Engineer: The site is a helix and its neighbouring loops on vacuolar ATP synthase subunit F from Microsporidia. It mixes acidic, basic, aromatic and small polar side chains, so an antibody Fv has to cover it while compensating the polar groups it takes out of water.

The target sequence: MDNRTRIGIIGDEETLTGFLIAGVENTHDNPNLIQVASATSEDDLRRAFYSLTSREDLAIVLVCDFAAEKLKDEIDTYKEIVPAILVIASKNKYT

The starting design: VH: QVQLVQSGAEVKKPGASVKVSCKAFGYSEDKRQVHWVRQAPGQGLEWVGWISPKKGETNYAQKFQGRVTMTRDTSISTAYMELSRLRSDDTAVYYCARPLKGFRFIAIWGQGTMVTVSS VL: DIQMTQSPSSVSASVGDRVTIACRASESISYFLNWYQQRPGKAPQLLIYALLLPQSGVPSRFSGSGSGTDFTLTINSLQPEDFATYYCQQKQRPVGTFGGGTKLEIK

The predicted pose of the binder on its target:
């Protein structure tokens, strides 16, 4: 785990847009920013989580709260120190 | 795209040593681990060890501890595996392999180097 | 080290068949499980990684599944180019151990 200089993000379009505006790069060949919605299937969420957490260039993976709720078992059983998993709030948590 | 090209086949006597090279070409300038995996004729894959881009860091399977040495020369993008005190059951194809950039799992394999140990 | 046991050791099947290959770990592992395909005389190729994820260029007929100690590679609608030996590998530990392999022969 020698070169962890990026962050990964699993979140809604508005969250990802905010990070892109803040200067976070999304790599073309292996995207580190993955757009999901509340309707995204559990299988697609697991694929996103496994894809980002199996990378060796990420220090942190940010997961929006609605996605983290559906990924609770995956996050609870996650044993790796890096990348770290941080749950973040999404924009529309009261709608 | 990364390509791994290994040194040619070797025939050795028991007790000798062999040193296999693995040169990376193309987009191979990153500092990823290089893994070594062997396959005896008609048998499955056996992990031998890896060498990290970190200075001197290696990890060897217990079976090979004390007989294997992995080194690298970053100036020529080449990794080496040396196996000493060869026995006939060391006869195998030896593969070097490495992950893709940013990827933790082995994805790119060399063509293999046949090492035959016989009297 | 985590021992990986594959079954069956070989299987014969026809083009168009659905084939499943099992892999069992000696202790519970997470999703750090890979599948490799090795055609005769060739180096292994990564097929499925992190339990579920197809490597680039892998046809959709290949899928991985499982949890805990029990894992499966499924090939839907077997094609002639799929006859090969398939290996699972755990990479949860620094010593990434392989299963013994399953040879798929086409009838």
């Amino acid at each position: 785990m020698d070169n962890r200089t990026r962050i990964g993000i699993i979140g809604d379009e508005e969250t990802l847009t905010g990070f892109l505006i803040a200067g976070v790069e999304n790599t073309h060949d292996n995207p580190n920013l993955i757009q999901v919605a509340s309707a995204t299937s559990e299988d697609d969420l697991r694929r996103a989580f496994y894809s980002l957490t199996s990378r060796e260039d990420l220090a942190i993976v940010l997961v929006c709260d609605f996605a983290a709720e559906k990924l609770k078992d995956e996050i609870d059983t996650y044993k790796e120190i890096v990348p770290a998993i941080l749950v973040i709030a999404s924009k529309n948590k009261y709608t | 795209q990364v390509q791994l090209v290994q040194s040619g086949a070797e025939v050795k006597k028991p007790g000798a040593s062999v040193k296999v090279s693995c040169k990376a070409f193309g987009y191979s300038e990153d500092k990823r681990q290089v893994h070594w995996v062997r396959q005896a004729p008609g048998q499955g894959l056996e992990w031998v060890g890896w060498i990290s881009p970190k200075k001197g860091e290696t990890n060897y399977a217990q079976k090979f501890q004390g007989r294997v040495t992995m080194t690298r020369d970053t100036s020529i993008s080449t990794a080496y595996m040396e196996l000493s005190r060869l026995r006939s059951d060391d006869t195998a194809v030896y593969y070097c392999a490495r992950p893709l950039k940013g990827f933790r799992f082995i994805a790119i394999w060399g063509q293999g180097t046949m090492v035959t140990v016989s009297s | 080290d985590i021992q990986m046991t594959q079954s069956p050791s070989s299987v014969s099947a026809s083009v168009g068949d659905r084939v499943t290959i099992a892999c069992r770990a000696s202790e519970s592992i997470s999703y750090f499980l890979n599948w490799y395909q090795q055609r005769p005389g060739k180096a292994p190729q990564l097929l499925i990684y992190a339990l579920l994820l197809p490597q680039s260029g892998v046809p959709s007929r290949f899928s991985g599944s499982g949890s805990g100690t029990d894992f499966t590679l499924t090939i839907n609608s077997l094609q002639p180019e799929d006859f090969a030996t398939y290996y699972c590998q755990q990479k949860q530990r620094p010593v990434g151990t392989f299963g013994g392999g399953t040879k798929l022969e086409i009838k």

Analyst: All structures and binding effects here are computed predictions, not measurements. Binder residues carry HC or LC for the heavy or light chain, and numbering runs sequentially along each chain. At the start, LC Y31, L52 and L53 lie against the target helix around Y50, and LC F32 meets target E80. The heavy chain gathers around target S54 and E56.

Engineer: Is HC S52N a neutral replacement as far as binding goes?

Analyst: Yes, it is predicted to be neutral. Neither serine nor asparagine at this CDR-H2 position keeps a steady hold on the target. HC F103 picks up contact with target N30, to no evident benefit, and the starting design stays.

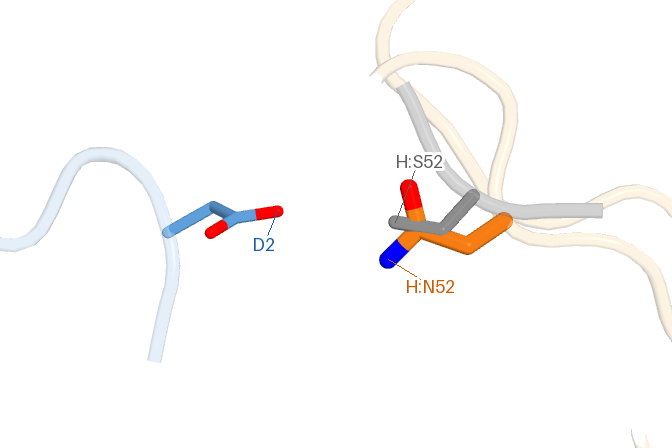
HC S52N is shown with target D2, with the old side chain gray, the new one orange and the target blue. These views use one predicted model apiece and draw its polar contacts as dashes; only those that persist from model to model count as bonds in the text.

Engineer: True or false: HC R32I would boost affinity for the target.

Analyst: False; predicted affinity stays level. The CDR-H1 arginine forms a salt bridge with target E56, while isoleucine finds no lasting partner. That bridge seems to contribute little in this pose. The replacement is not kept.

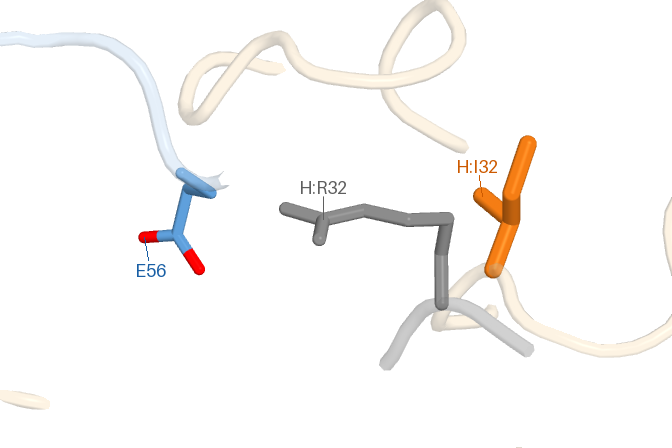
HC R32I is shown with target E56.

Engineer: Categorise LC Y31F: affinity-enhancing, affinity-reducing or affinity-neutral.

Analyst: Strongly affinity-reducing, as modelled. The CDR-L1 tyrosine rests against target Y50 and hydrogen-bonds to target T53. Phenylalanine lacks only the hydroxyl, yet the variant cannot be placed reliably on the target, which suggests that this bond helps position the binder. Tyrosine stays.

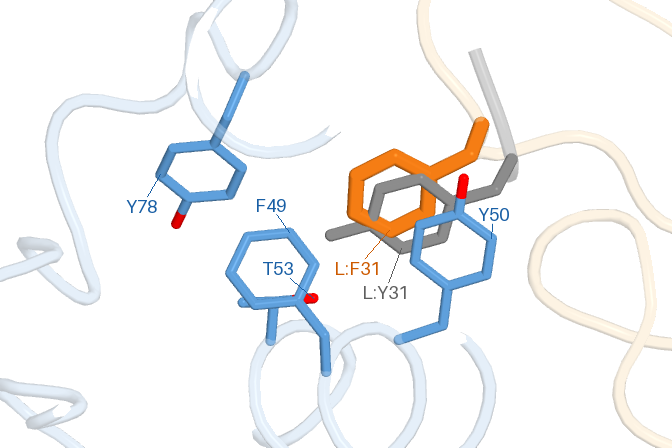
LC Y31F is shown with target F49, Y50, T53 and Y78.

Engineer: Would LC L53V be a gain or a loss for binding?

Analyst: A predicted gain, making this the best design so far. In CDR-L2, valine touches target R47, Y50 and S51 just as leucine does, and LC A50 now reaches target Y50. The shorter side chain may let the loop settle closer to the helix.

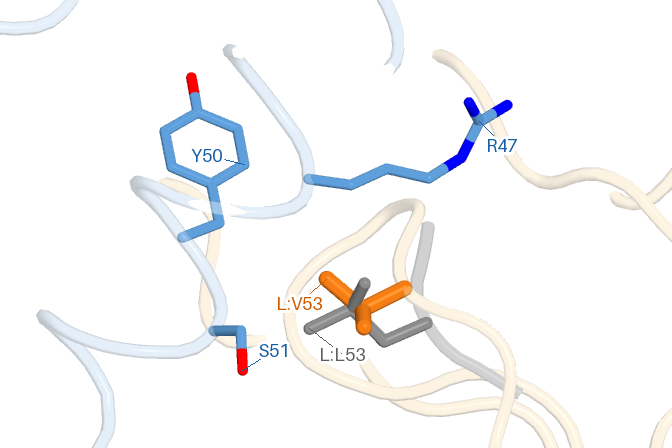
LC L53V is shown with target R47, Y50 and S51.

Engineer: Is HC K54G together with LC L52Y a neutral step?

Analyst: No, it is predicted to be highly detrimental, and both are dropped. HC K54 in CDR-H2 has no steady target contact, whereas LC L52 in CDR-L2 sits against target R46, R47 and Y50. The variant has no dependable binding geometry. Tyrosine could crowd the helix or glycine could loosen its loop, but this step cannot separate them.

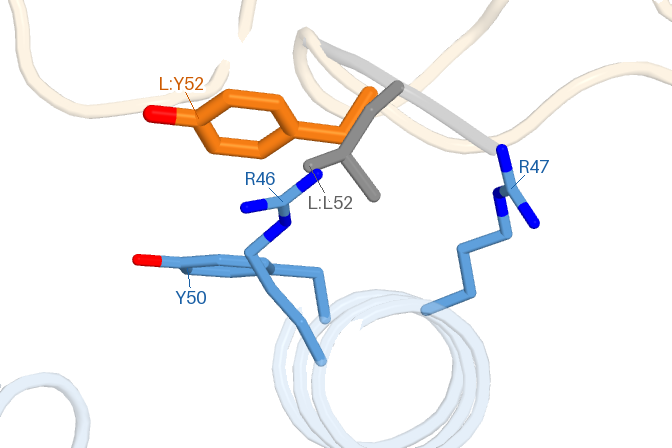
LC L52Y is shown with target R46, R47 and Y50.

Engineer: True or false: LC L52I with LC Q92R would raise affinity.

Analyst: True, predicted affinity rises sharply, and both join LC L53V in the best design so far. Isoleucine keeps leucine's contacts with target R46, R47 and Y50. In CDR-L3, arginine forms a salt bridge with target E80, where glutamine has no regular partner.

The pose also shifts. HC R32 pairs with target D29, HC K101 touches that same aspartate, and HC F103 takes over from HC F105 against target S54. The new charge pair is a plausible contributor, but neither replacement can take the credit alone.

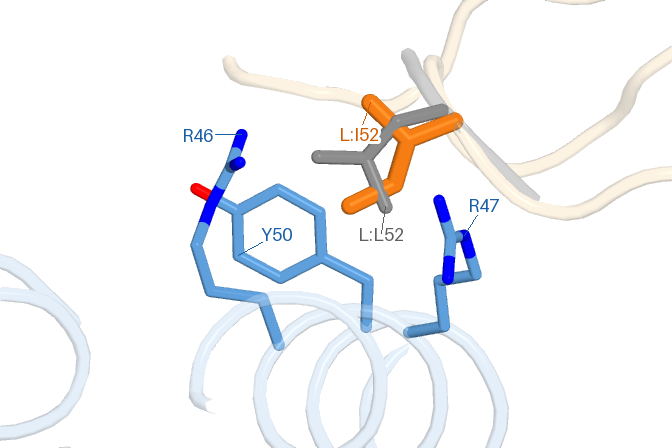
LC L52I is shown with target R46, R47 and Y50.

Engineer: Is HC R104S affinity-enhancing, affinity-reducing or affinity-neutral?

Analyst: Affinity-enhancing in the prediction, so it is carried forward. In the current pose, this CDR-H3 arginine lies against target M1 and E56, hydrogen-bonds to the M1 backbone and forms salt bridges with target D2 and E56. Serine trades those for hydrogen bonds to E56, through both backbone and side chain. A compact polar residue may cost less to hold in place than a long, flexible one reaching for the target's terminus.

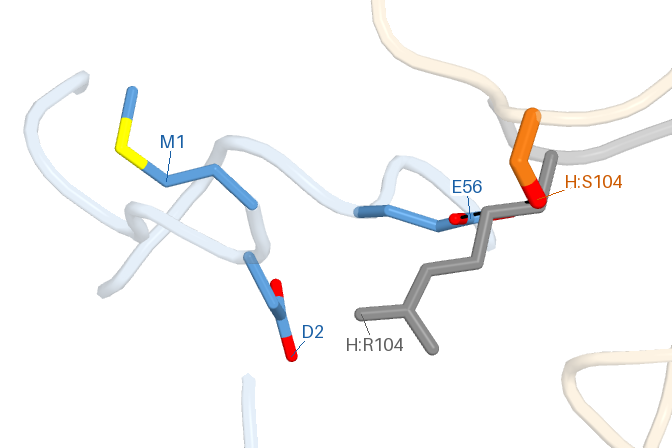
HC R104S is shown with target M1, D2 and E56.

Engineer: Would HC L100N be a gain or a loss?

Analyst: A predicted loss, so leucine stays. This CDR-H3 leucine only grazes target N30, and asparagine makes no stable contact. Some contacts appear elsewhere, but HC K101 leaves target D29, HC F103 leaves target S54, and HC S104 loses its backbone bond to target E56. Leucine probably supports the loop's shape.

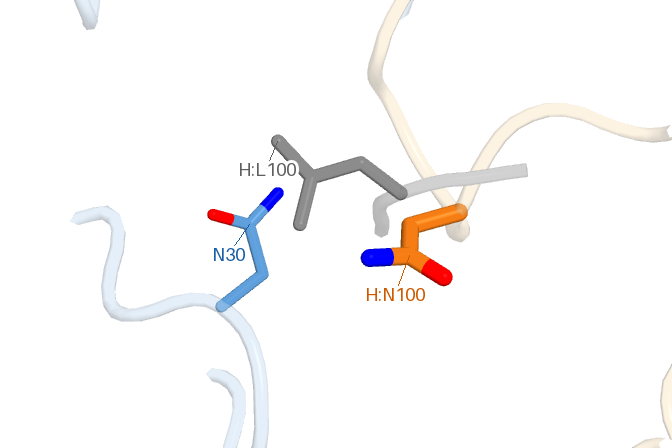
HC L100N is shown with target N30.

Engineer: Is HC E29F neutral for binding?

Analyst: No, it is computed to be very detrimental and is set aside. The CDR-H1 glutamate has no persistent contact with the target, yet with phenylalanine the binder's placement becomes uncertain. The contacts do not explain this result.

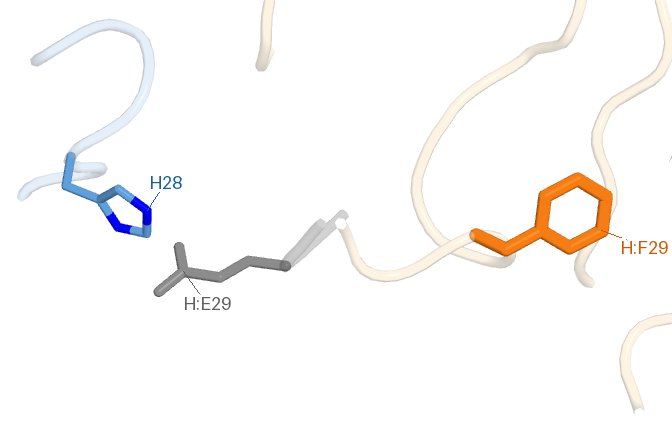
HC E29F, laid onto the earlier design's pose, is shown with target H28.

Engineer: True or false: LC Y49M would strengthen binding.

Analyst: False; expected affinity falls steeply. This framework tyrosine hydrogen-bonds to target S51, which methionine merely brushes. The HC K101 contact with target D29 and the HC S104 backbone bond to target E56 also go. A rigid ring bearing a hydroxyl seems to suit this spot, and tyrosine stays.

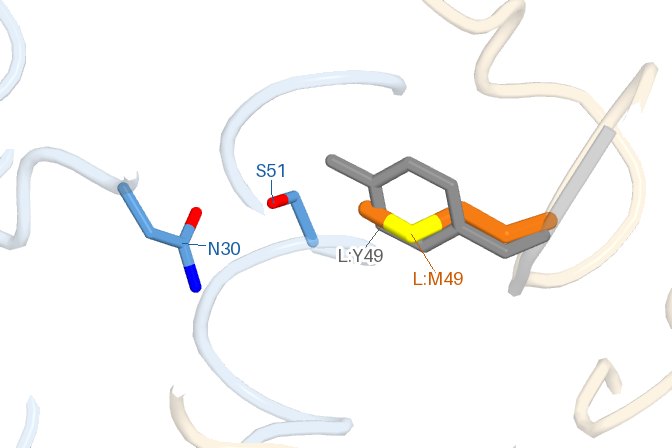
LC Y49M is shown with target N30 and S51.

Engineer: How would you categorise LC K91N with LC R92N: enhancing, reducing or neutral?

Analyst: Strongly reducing for predicted affinity, so neither is kept. LC K91 makes glancing contact with target E56, and LC R92 pairs with target E80. Neither asparagine engages the target, and HC S104 loses its backbone bond. Removing positive charge near these acidic residues is a likely cause, though each replacement's share is unknown.

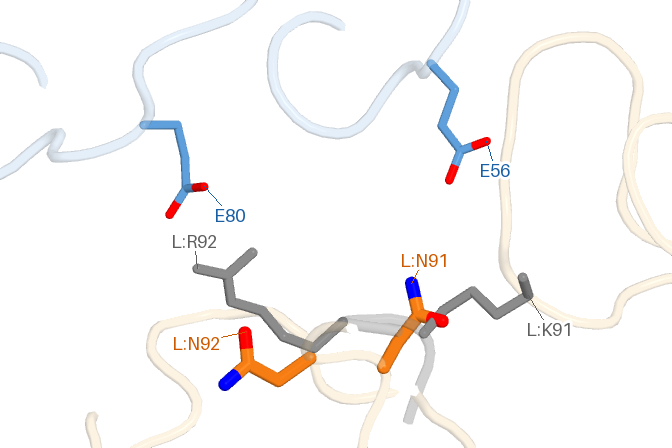
LC R92N and LC K91N are shown with target E56 and E80.

Engineer: Would binding gain or lose from HC F103L?

Analyst: It is predicted to lose, and phenylalanine stays. The CDR-H3 ring spans target S54 and R55, while leucine reaches only R55. HC K101 also slips off target D29, and the HC S104 backbone bond disappears. The broad, flat ring may help seat the whole loop.

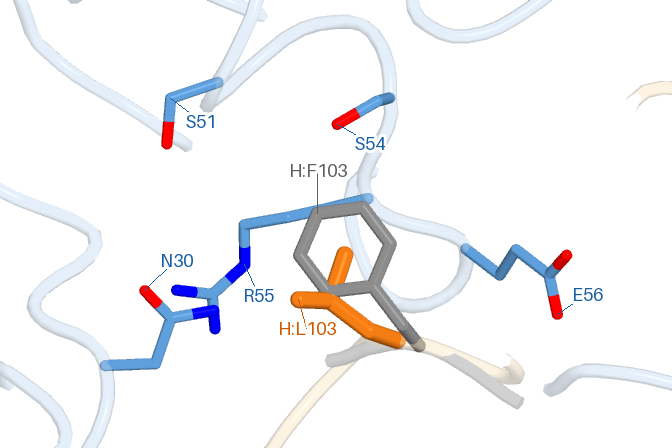
HC F103L is shown with target N30, S51, S54, R55 and E56.

Engineer: Is LC F32E a neutral replacement?

Analyst: No, the modelled effect is severely detrimental. This CDR-L1 phenylalanine lies across target S54 and E80, and glutamate holds on to neither. Losing the ring while bringing negative charge near E80 probably accounts for it. LC Y31 gains contact with target S54 and LC K91 a salt bridge with target E56, but these do not compensate, so the ring stays.

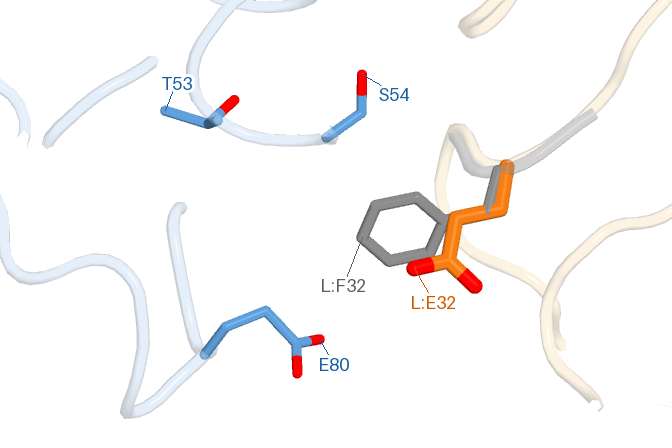
LC F32E is shown with target T53, S54 and E80.

Engineer: True or false: HC F103Y would boost affinity.

Analyst: False; computed affinity stays about level, and the best design so far is unchanged. Tyrosine preserves the ring's contacts with target S54 and R55 and adds a hydrogen bond to the backbone of target S51. Meanwhile LC Y49 loses its own bond to that serine, so the effects may cancel.

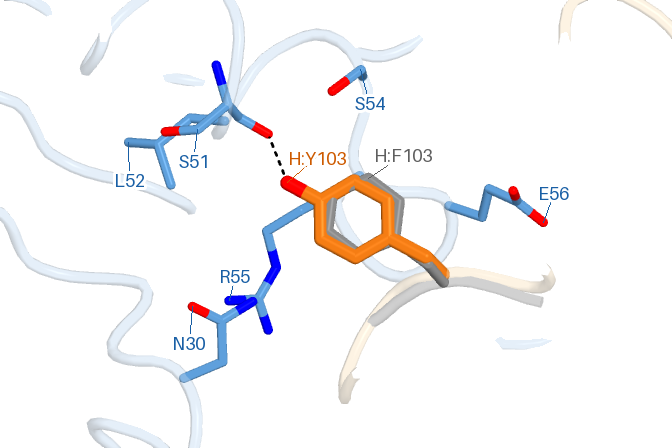
HC F103Y is shown with target residues including S51, S54 and R55.

Engineer: Categorise HC K101D with LC Y49S: enhancing, reducing or neutral.

Analyst: Heavily affinity-reducing by prediction, and both are dropped. HC K101 in CDR-H3 runs along target T27, D29 and N30, although it sits near the like charge of target R6. Aspartate keeps the T27 contact and the backbone hydrogen bond to N30, but puts negative charge beside D29. Serine at LC 49 loses the bond to target S51, presumably being too short. Either change could be responsible.

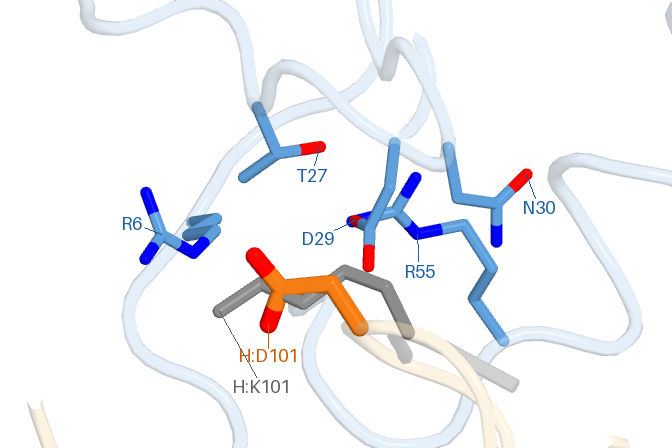
HC K101D is shown with target R6, T27, D29, N30 and R55.

Engineer: Would LC A50L with LC I52V be a gain or a loss?

Analyst: A large predicted loss, so neither is adopted. In CDR-L2, LC A50 touches target Y50, and LC I52 covers target R46, R47 and Y50. No trustworthy pose emerges for the variant. Leucine may be too bulky for alanine's place, valine may leave a gap, or both.

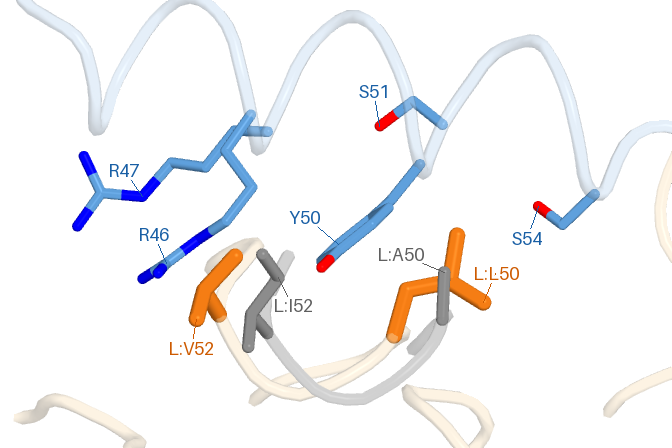
LC I52V and LC A50L are shown with target R46, R47, Y50, S51 and S54.

Engineer: Is HC L100Q neutral as far as binding goes?

Analyst: No, it is predicted to be detrimental, and leucine remains. Glutamine gives up leucine's faint contact with target N30. HC K101 exchanges its packing against target D29 for a salt bridge and moves away from target R6, yet HC S104 loses its backbone bond to target E56. As with asparagine, a polar amide seems to support this loop less well.

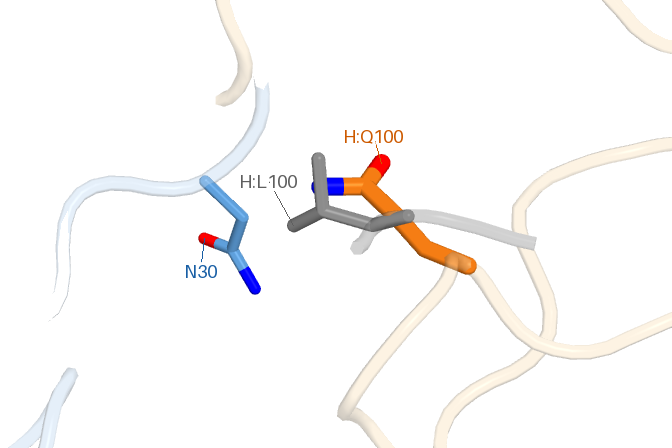
HC L100Q is shown with target N30.

Engineer: True or false: LC Y31H with LC R92D would raise affinity.

Analyst: False; predicted affinity drops greatly, and neither is kept. Histidine retains tyrosine's contact with target Y50 and its hydrogen bond to target T53. Aspartate forfeits the salt bridge with target E80. Elsewhere LC L51 reaches target Y50, and the HC S104 backbone bond is lost. The contacts point toward the charge reversal, but histidine cannot be cleared.

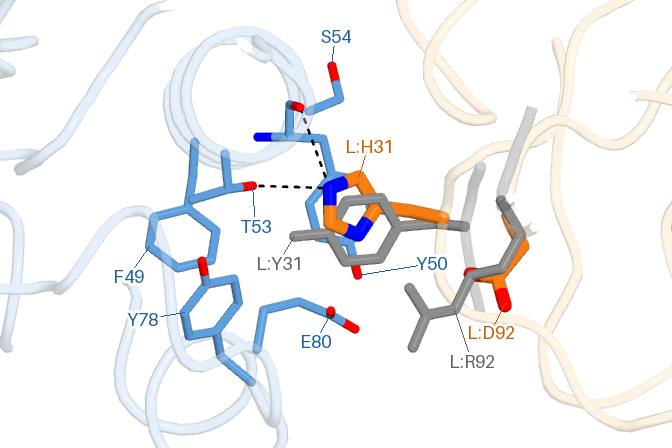
LC Y31H and LC R92D are shown with target residues including Y50, T53 and E80.

Engineer: Which design comes out best overall?

Analyst: The one carrying LC L53V, LC L52I, LC Q92R and HC R104S. It is predicted to bind far better than the starting design, and its interface is modelled with confidence.

Its sequence: VH: QVQLVQSGAEVKKPGASVKVSCKAFGYSEDKRQVHWVRQAPGQGLEWVGWISPKKGETNYAQKFQGRVTMTRDTSISTAYMELSRLRSDDTAVYYCARPLKGFSFIAIWGQGTMVTVSS VL: DIQMTQSPSSVSASVGDRVTIACRASESISYFLNWYQQRPGKAPQLLIYALIVPQSGVPSRFSGSGSGTDFTLTINSLQPEDFATYYCQQKRRPVGTFGGGTKLEIK

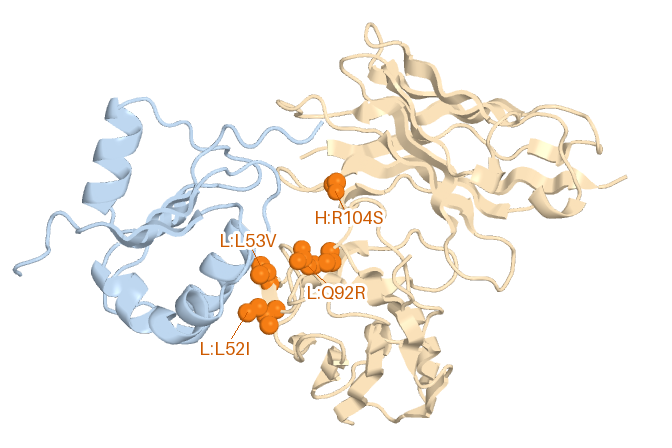
The whole final complex is shown with the target pale blue, the binder pale orange and the side chains that differ from the start as orange spheres.

Engineer: What does this target want from a binder?

Analyst: Along the target helix at R46, R47, Y50 and S51, the predictions favor compact nonpolar side chains: LC A50, I52 and V53. Beside them they favor rings that can hydrogen-bond, LC Y31 to target T53 and LC Y49 to target S51. Near target E80 they favor the ring of LC F32 and the positive charge of LC R92, although the evidence for that arginine comes only from paired replacements.

In CDR-H3, they favor an aromatic residue at HC 103 over target S54 and R55, with phenylalanine and tyrosine about equal. Target E56 is held by the backbone of HC G102 and by the small, polar HC S104, whose backbone bond is missing in many of the poorer variants. HC K101 and HC R32 offer positive charge near target D29, and nonpolar HC L100 appears to brace the loop.

The predictions argue against acidic residues facing target D29 or E80, against removing the hydrogen-bonding groups at LC 31 and 49, and, less certainly, against extra bulk at LC 50 and 52. They also discourage treating residues with little or no target contact, such as HC L100 and HC E29, as free to change.